The target is a glutaredoxin domain-containing protein from Saccharomycetales.

Target sequence: MSNQAQKLINENKYLMLSKSWCPDCHYAIAIFKKYKVADKIKLIELDKMAPQEALALEKEFTAISGRKWVPTIFFNGENFGTEGTLKQLESLDSTEQAFKKAGLL

Starting nanobody binder: EVQLVESGGGLVQPGGSLTLSCAASGFTFSPHQMAWYRQAPGKKRELVAGVFSVFVTAYMDSVKGRFTISRDNAKNSVYLQMNSLRAEDTAVYYCAAGENPSTIYDYWGQGTLVTVSS

Predicted complex (target, then binder):
């Protein structure tokens, strides 16, 4: 059985599941822009897909990440986290180190 | 039911070392994020160190180079190795773990007291 979410995660080194209207997604994008890496992030915008395609894809991502959430961020085929992860890294002045470790910087 | 149980606190001299342990049980999924917070009397609780993904760790500035967080996924445990302890490290240390992506930490332990004093 095909899993389009897993294919997207495998094919895109830096990927974010998002919705274009979501404030939490806007926060994550702002952090990526702060570190000048936003152009490297593949955005999968669920609200800009056909509704049945978006629902199926969201279910697939939910099974992989364990929770229905946007934004959900994948680096190098692994679940990096959410906007909450970025907030914690920012509070510790550690975002740049984390992005370097992921190869994003 | 989810439980986080800290251990390893105690009284130690300045310059000494302690290892804190936190055993997690009762999760449906292994938490992606686990962290240590601390709270000294009269102060706000503060994030000390965290494991934010399989390979992402970070520390508050004042403990970098002295504290090391590590995680044993097979035992659902997180550890905090504390070296070169100072009086300002005196606090109750809390283990935290999260299943909620937005709030990070839904579950907290009861805390373990670390006292650094001569």
């Amino acid at each position: 059985m095909s899993n389009q979410a897993q294919k997207l995660i495998n094919e895109n080194k830096y990927l974010m599941l998002s919705k274009s209207w979501c404030p939490d997604c806007h926060y994550a994008i702002a952090i990526f822009k702060k570190y000048k890496v936003a152009d490297k992030i593949k955005l999968i915008e669920l609200d800009k897909m056909a509704p049945q395609e978006a629902l199926a894809l969201e279910k697939e991502f939910t099974a992989i990440s364990g929770r229905k959430w946007v934004p959900t961020i994948f680096f190098n085929g692994e679940n990096f986290g959410t906007e909450g992860t970025l907030k914690q890294l920012e509070s510790l002045d550690s975002t740049e180190q984390a992005f370097k470790k992921a190869g994003l910087l | 039911e989810v439980q986080l149980v800290e251990s390893g606190g105690g009284l130690v001299q300045p310059g000494g070392s302690l290892t804190l342990s936190c055993a997690a049980s009762g999760f449906t999924f292994s938490p992606h994020q686990m962290a240590w917070y601390r709270q000294a009397p009269g102060k706000k609780r503060e994030l000390v160190a965290g494991v934010f993904s399989v390979f992402v760790t970070a520390y508050m500035d004042s403990v970098k180079g002295r504290f090391t967080i590590s995680r044993d996924n097979a035992k659902n445990s997180v550890y905090l190795q504390m070296n070169s302890l100072r009086a300002e490290d005196t606090a109750v240390y809390y283990c935290a773990a999260g299943e909620n992506p937005s709030t990070i930490y839904d579950y907290w332990g009861q805390g373990t007291l670390v006292t650094v004093s001569s």

All structures and binding outcomes here are computed predictions, and none comes from an assay.

What happens with the binder edits Glu99Asp and Ser102Ile in CDR3, where Glu99 makes a backbone hydrogen bond to target Arg67 and Ser102 rests against target Trp69?

Predicted binding is about the same, so the start remains the working design. Ile102 still meets Trp69, while Asp99 only grazes Arg67. A new salt bridge from binder Asp106 to Arg67 may offset the lost bond.

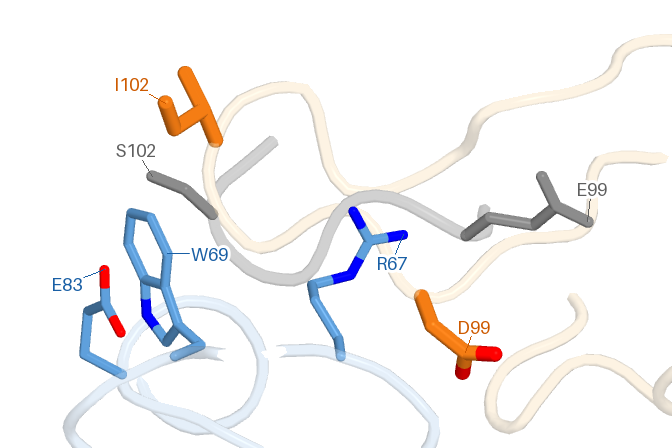
Glu99Asp and Ser102Ile, with old side chains gray, new ones orange, and target Arg67, Trp69 and Glu83 blue. Here and below, any dashes link polar atoms that lie close in one sampled model; some don't hold up in repeat predictions, and the text doesn't count them.

How do Pro31Arg and Asn100Ile fare, given that Pro31 in CDR1 has no steady contact and Asn100 in CDR3 only brushes target Arg67 and Trp69?

This variant is predicted to bind better and becomes the working design. Arg31 lies against target Gly66, Ile100 makes a backbone hydrogen bond to Arg67, and binder Thr103 reaches target Gly84 and Lys87. A closer fit to the target's loop may explain the gain, though neither edit is tested alone.

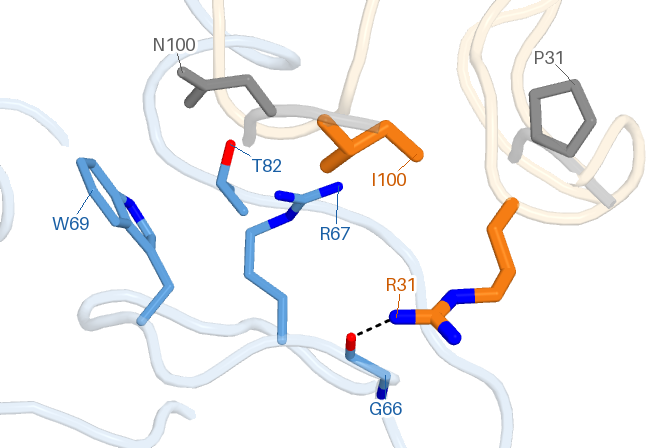
Pro31Arg and Asn100Ile with target Gly66, Arg67, Trp69 and Thr82.

In CDR2, binder Phe52 packs against Gln88, Leu89 and Leu92 on a target helix, and Tyr59 skims target Leu92 and Ser94. What do Phe52Glu and Tyr59Val do?

They are expected to hurt greatly and are dropped. The model finds no reliable placement for the binder. Putting a charged carboxylate against two leucines is probably costly, although Val59 may contribute.

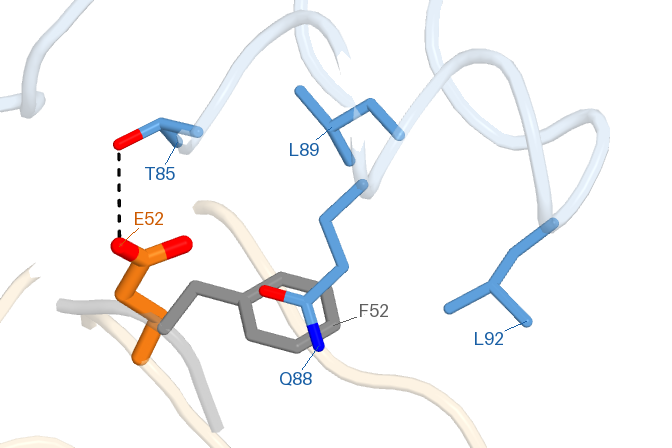
Phe52Glu with target Thr85, Gln88, Leu89 and Leu92.

What about Arg31His with Ser102Leu, when Arg31 contacts target Gly66 and Ser102 now lightly touches target Gln88?

Binding is far less likely, by the model, and neither edit is kept. No dependable complex emerges to show why. Histidine may lack arginine's reach, or leucine may fit poorly where isoleucine is tolerated.

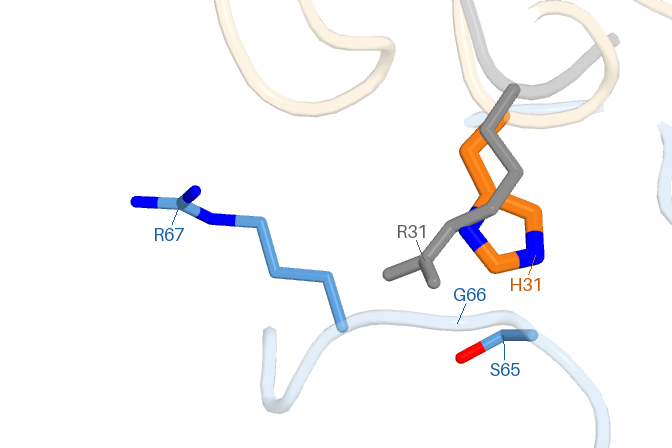
Arg31His with target Ser65, Gly66 and Arg67.

Binder Pro101 sits against target Arg67, Trp69 and Thr82. How does Pro101Val compare?

The prediction hardly moves, and proline stays. Of those partners Val101 keeps only Arg67, and binder Ile100 loses its backbone bond. Proline's ring and wider packing therefore seem dispensable.

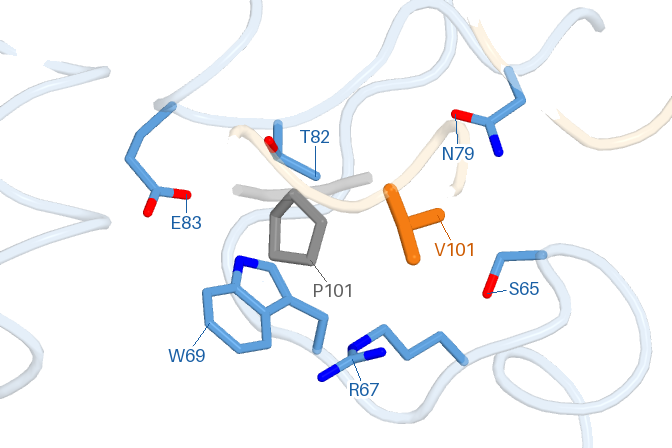
Pro101Val with target residues including Arg67, Trp69 and Thr82.

Binder Gln33 in CDR1 and Tyr105 in CDR3 both hydrogen-bond to target Gln88, and the tyrosine also packs against it. What follows from Gln33Met and Tyr105Gly?

The variant is predicted to bind far worse and is set aside. Its pose is uncertain, but neither replacement can make the original side-chain hydrogen bond, which suggests that Gln88 needs at least one of these partners.

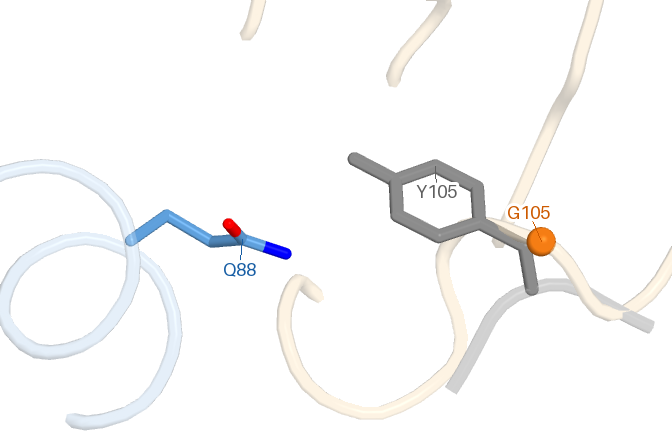
Tyr105Gly with target Gln88.

What is the effect of Tyr59Met and Ile100Asp, where Tyr59 grazes target Leu92 and Ser94 and Ile100 has its backbone bond to target Arg67?

The pair is expected to hurt, so the working design stands. Met59 remains marginal, and Asp100 loses the bond and scarcely reaches Arg67 despite its opposite charge. That loss may matter, although binder Pro101 regains a backbone bond to target Thr82.

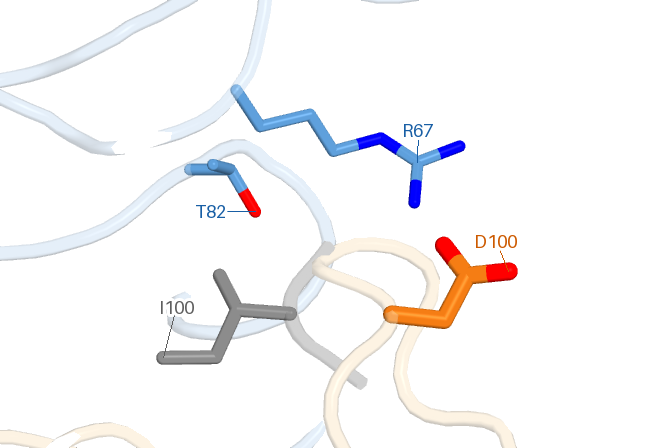
Ile100Asp with target Arg67 and Thr82.

Binder Ala58 in CDR2 makes only glancing contact with target Leu89, Leu92 and Ser94. What does Ala58Gly do?

It makes binding more likely, by the model, and joins the working design. Gly58 has the same faint contacts, and binder Lys64 loses a hydrogen bond to Ser94, so the contacts do not explain the gain. Removing the methyl group may let CDR2 settle more comfortably.

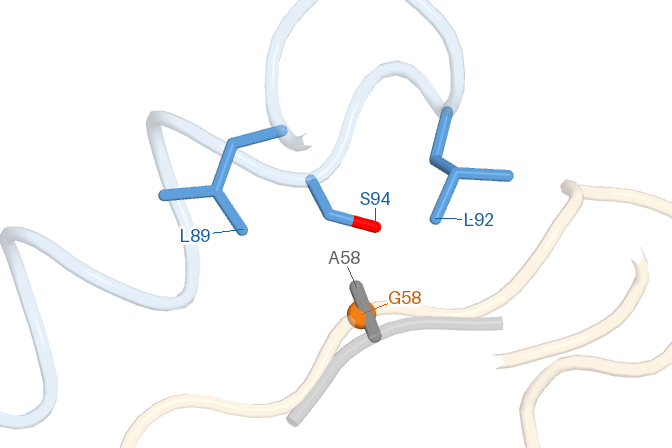
Ala58Gly with target Leu89, Leu92 and Ser94.

How does Phe52His fare, changing the ring that lies against target Gln88, Leu89 and Leu92?

Predicted binding is far worse, and phenylalanine stays. The binder has no convincing pose after this single edit, which shows how much position 52 matters. The smaller, more polar ring probably covers the leucines poorly.

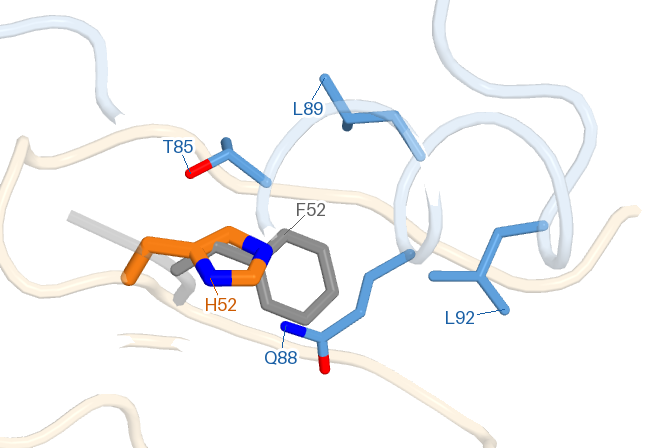
Phe52His laid onto the earlier design's pose, with target Thr85, Gln88, Leu89 and Leu92.

Binder Gly58 skims target Leu89, Leu92 and Ser94, while Ile100 bonds to target Arg67. What comes of Gly58Met with Ile100Trp?

The model makes this variant much less likely to bind, and it is discarded. No trustworthy pose results. Both edits add bulk, so crowding at either site is plausible.

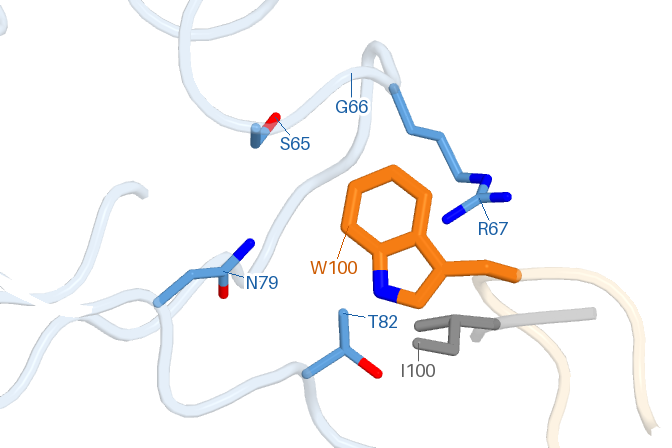
Ile100Trp laid onto the earlier design's pose, with target residues including Arg67, Asn79 and Thr82.

What if Phe52Ser puts a small hydroxyl side chain in place of the ring on target Gln88, Leu89 and Leu92?

It is expected to hurt severely and is not carried forward. The model cannot place the binder with confidence. Serine presumably offers the leucines too little nonpolar surface.

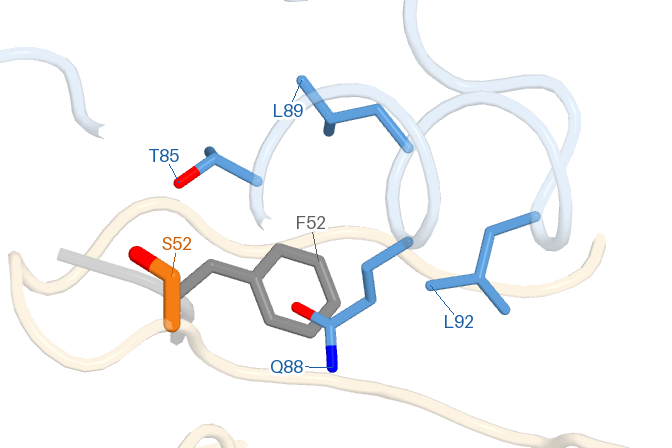
Phe52Ser with target Thr85, Gln88, Leu89 and Leu92.

Binder Gln33 hydrogen-bonds to target Gln88, and Phe52 covers that residue and the nearby leucines. How do Gln33Ser and Phe52Tyr perform?

The variant is predicted to bind much worse, leaving the working design unchanged. There is no reliable structure to inspect. Tyrosine's hydroxyl may not fit the patch, or serine may be too short to reach Gln88.

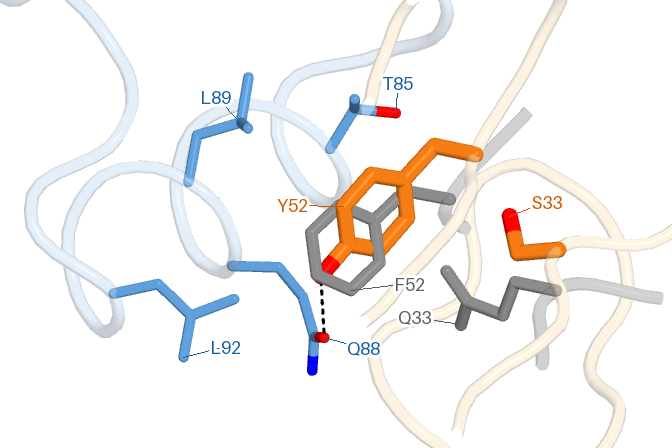
Gln33Ser and Phe52Tyr with target Thr85, Gln88, Leu89 and Leu92.

What about Phe52Leu with Phe55Ser in CDR2, where Phe52 lies on the target helix and Phe55 rests against Glu78 on a target strand?

Binding becomes far less likely, by the model, and both edits are dropped. Leu52 keeps target Gln88 and Leu89 but misses Leu92. Ser55 trades the Glu78 contact for a backbone bond to target Lys101, and binder Ile100 loses its bond. Thinner packing at either edited site could be responsible.

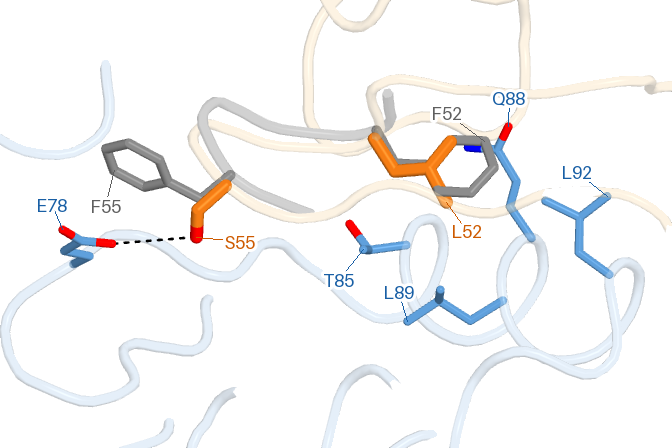
Phe52Leu and Phe55Ser with target residues including Glu78, Gln88, Leu89 and Leu92.

Binder Gly58 only brushes the target's helical surface, and Tyr59 now makes a backbone hydrogen bond to target Ser94. What do Gly58Ala and Tyr59Phe bring?

They are expected to hurt and are not kept. Ala58 packs against target Leu92, while Phe59 loses the Ser94 bond. The result fits the earlier preference for glycine at 58, though Phe59 may share the cost.

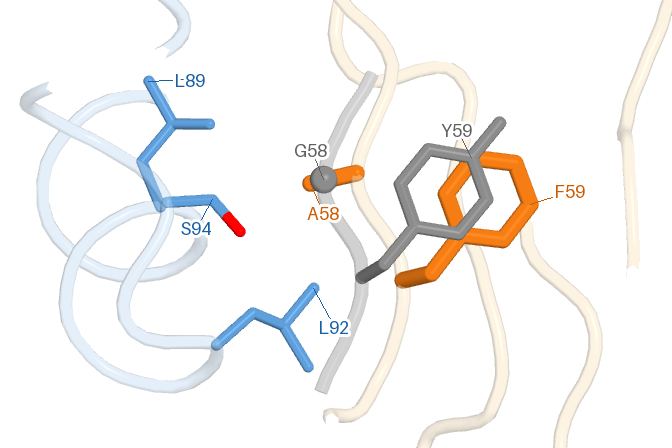
Gly58Ala and Tyr59Phe with target Leu89, Leu92 and Ser94.

How does Phe52Leu fare alongside Thr57Ile, given that Phe52 spans target Gln88, Leu89 and Leu92, and Thr57 just reaches Leu89?

Predicted binding is much worse, so the working design holds. The pose is too uncertain to read. Leucine may again cover too little of the helix, and extra nonpolar surface at 57 evidently does not compensate.

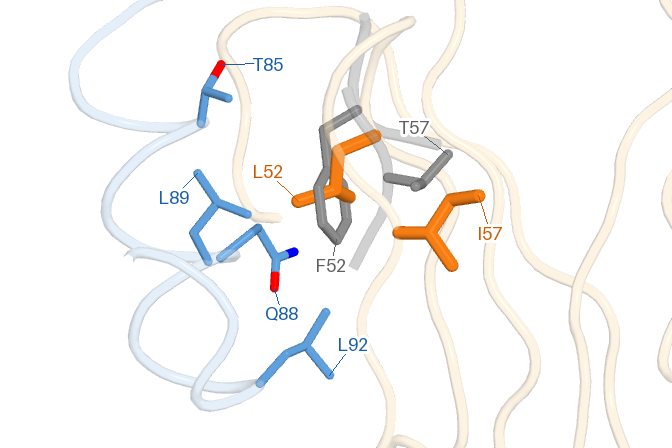
Phe52Leu and Thr57Ile with target Thr85, Gln88, Leu89 and Leu92.

What does Ile100Trp do alone, replacing the residue that makes a backbone bond to target Arg67?

The variant is far less likely to bind, by the model, and isoleucine stays. Trp100 keeps the bond and adds packing against Arg67 and target Thr82. Elsewhere, however, binder Tyr59 loses its bond to target Ser94, and binder Lys64 leaves target Gln97. The large ring may shift the binder, gaining local contacts at the expense of the overall fit.

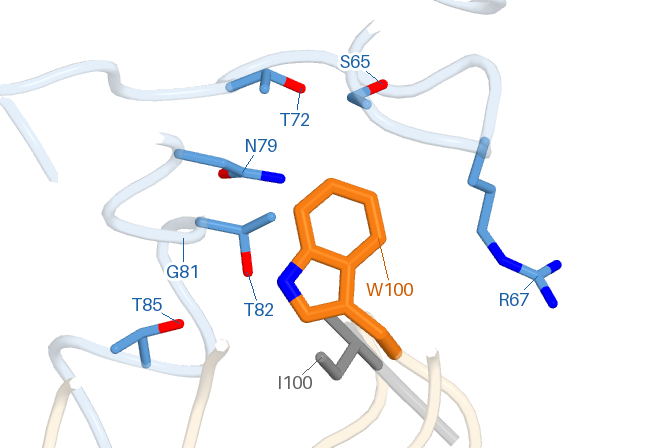
Ile100Trp with target residues including Arg67, Asn79 and Thr82.

Binder Tyr59 bonds to target Ser94, and Ser102 grazes target Gln88. What results from Tyr59Arg and Ser102Met?

The pair is expected to hurt badly and is left behind. No credible pose is found. Every variant replacing Tyr59 fares worse, but each carries a second edit, so the blame remains unclear.

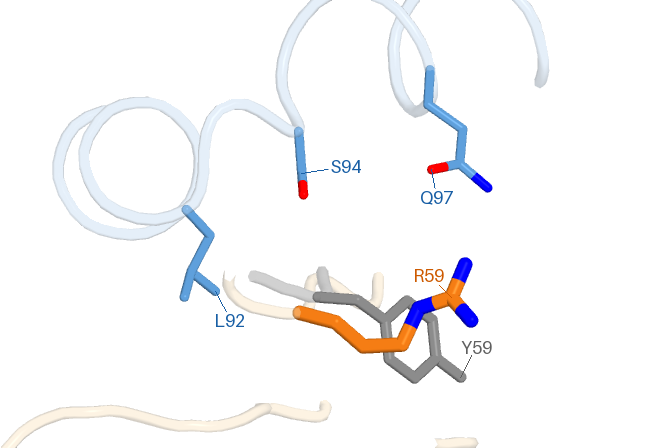
Tyr59Arg with target Leu92, Ser94 and Gln97.

What happens with Phe55Arg and Pro101Gly, where Phe55 leans on target Glu78 and Pro101 on target Arg67, Trp69 and Thr82?

This variant is predicted to bind better and becomes the working design. Arg55 keeps the packing against Glu78 and adds a salt bridge to it, plus a backbone bond to target Lys101. Gly101 exchanges proline's packing for a backbone bond to Thr82. Binder Ser53 also engages target Asn79 and Phe80, and binder Glu99 forms a salt bridge with Arg67. Charge pairing and a more flexible CDR3 may both help, but their shares cannot be separated.

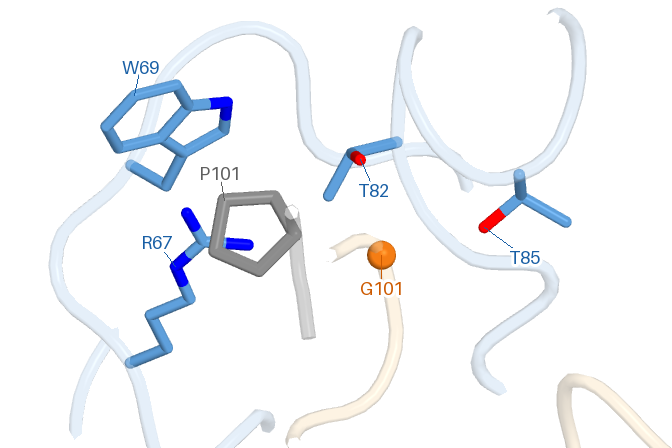
Pro101Gly with target Arg67, Trp69, Thr82 and Thr85.

The best design overall carries Pro31Arg, Phe55Arg, Ala58Gly, Asn100Ile and Pro101Gly. It is predicted to bind far better than the start, with a confidently modelled interface.

Final sequence: EVQLVESGGGLVQPGGSLTLSCAASGFTFSRHQMAWYRQAPGKKRELVAGVFSVRVTGYMDSVKGRFTISRDNAKNSVYLQMNSLRAEDTAVYYCAAGEIGSTIYDYWGQGTLVTVSS

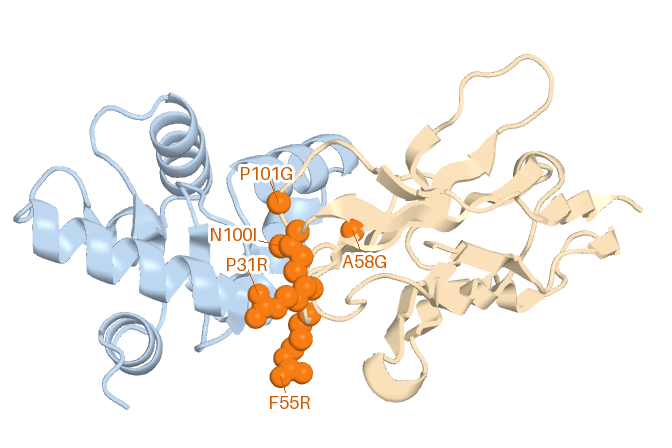
The final complex, with the target pale blue, the binder pale orange and side chains that differ from the start as orange spheres.

Against this target, the predictions favor phenylalanine at binder position 52, covering target Gln88, Leu89 and Leu92, with binder Leu47 and Val56 extending the nonpolar contact. They also favor keeping binder Gln33 and Tyr105 as hydrogen-bond partners for Gln88, along with a minimal glycine at 58 and probably tyrosine at 59.

Around that core, they favor arginine at binder 55 facing target Glu78, and binder Arg31, Ile100 and Gly101 near target Ala63, Arg67 and Thr82 respectively, although these four edits arrive in pairs. The clearest things to avoid are smaller or more polar side chains at 52 and tryptophan at 100, followed by added bulk at 58 and stripping Gln88 of its polar partners.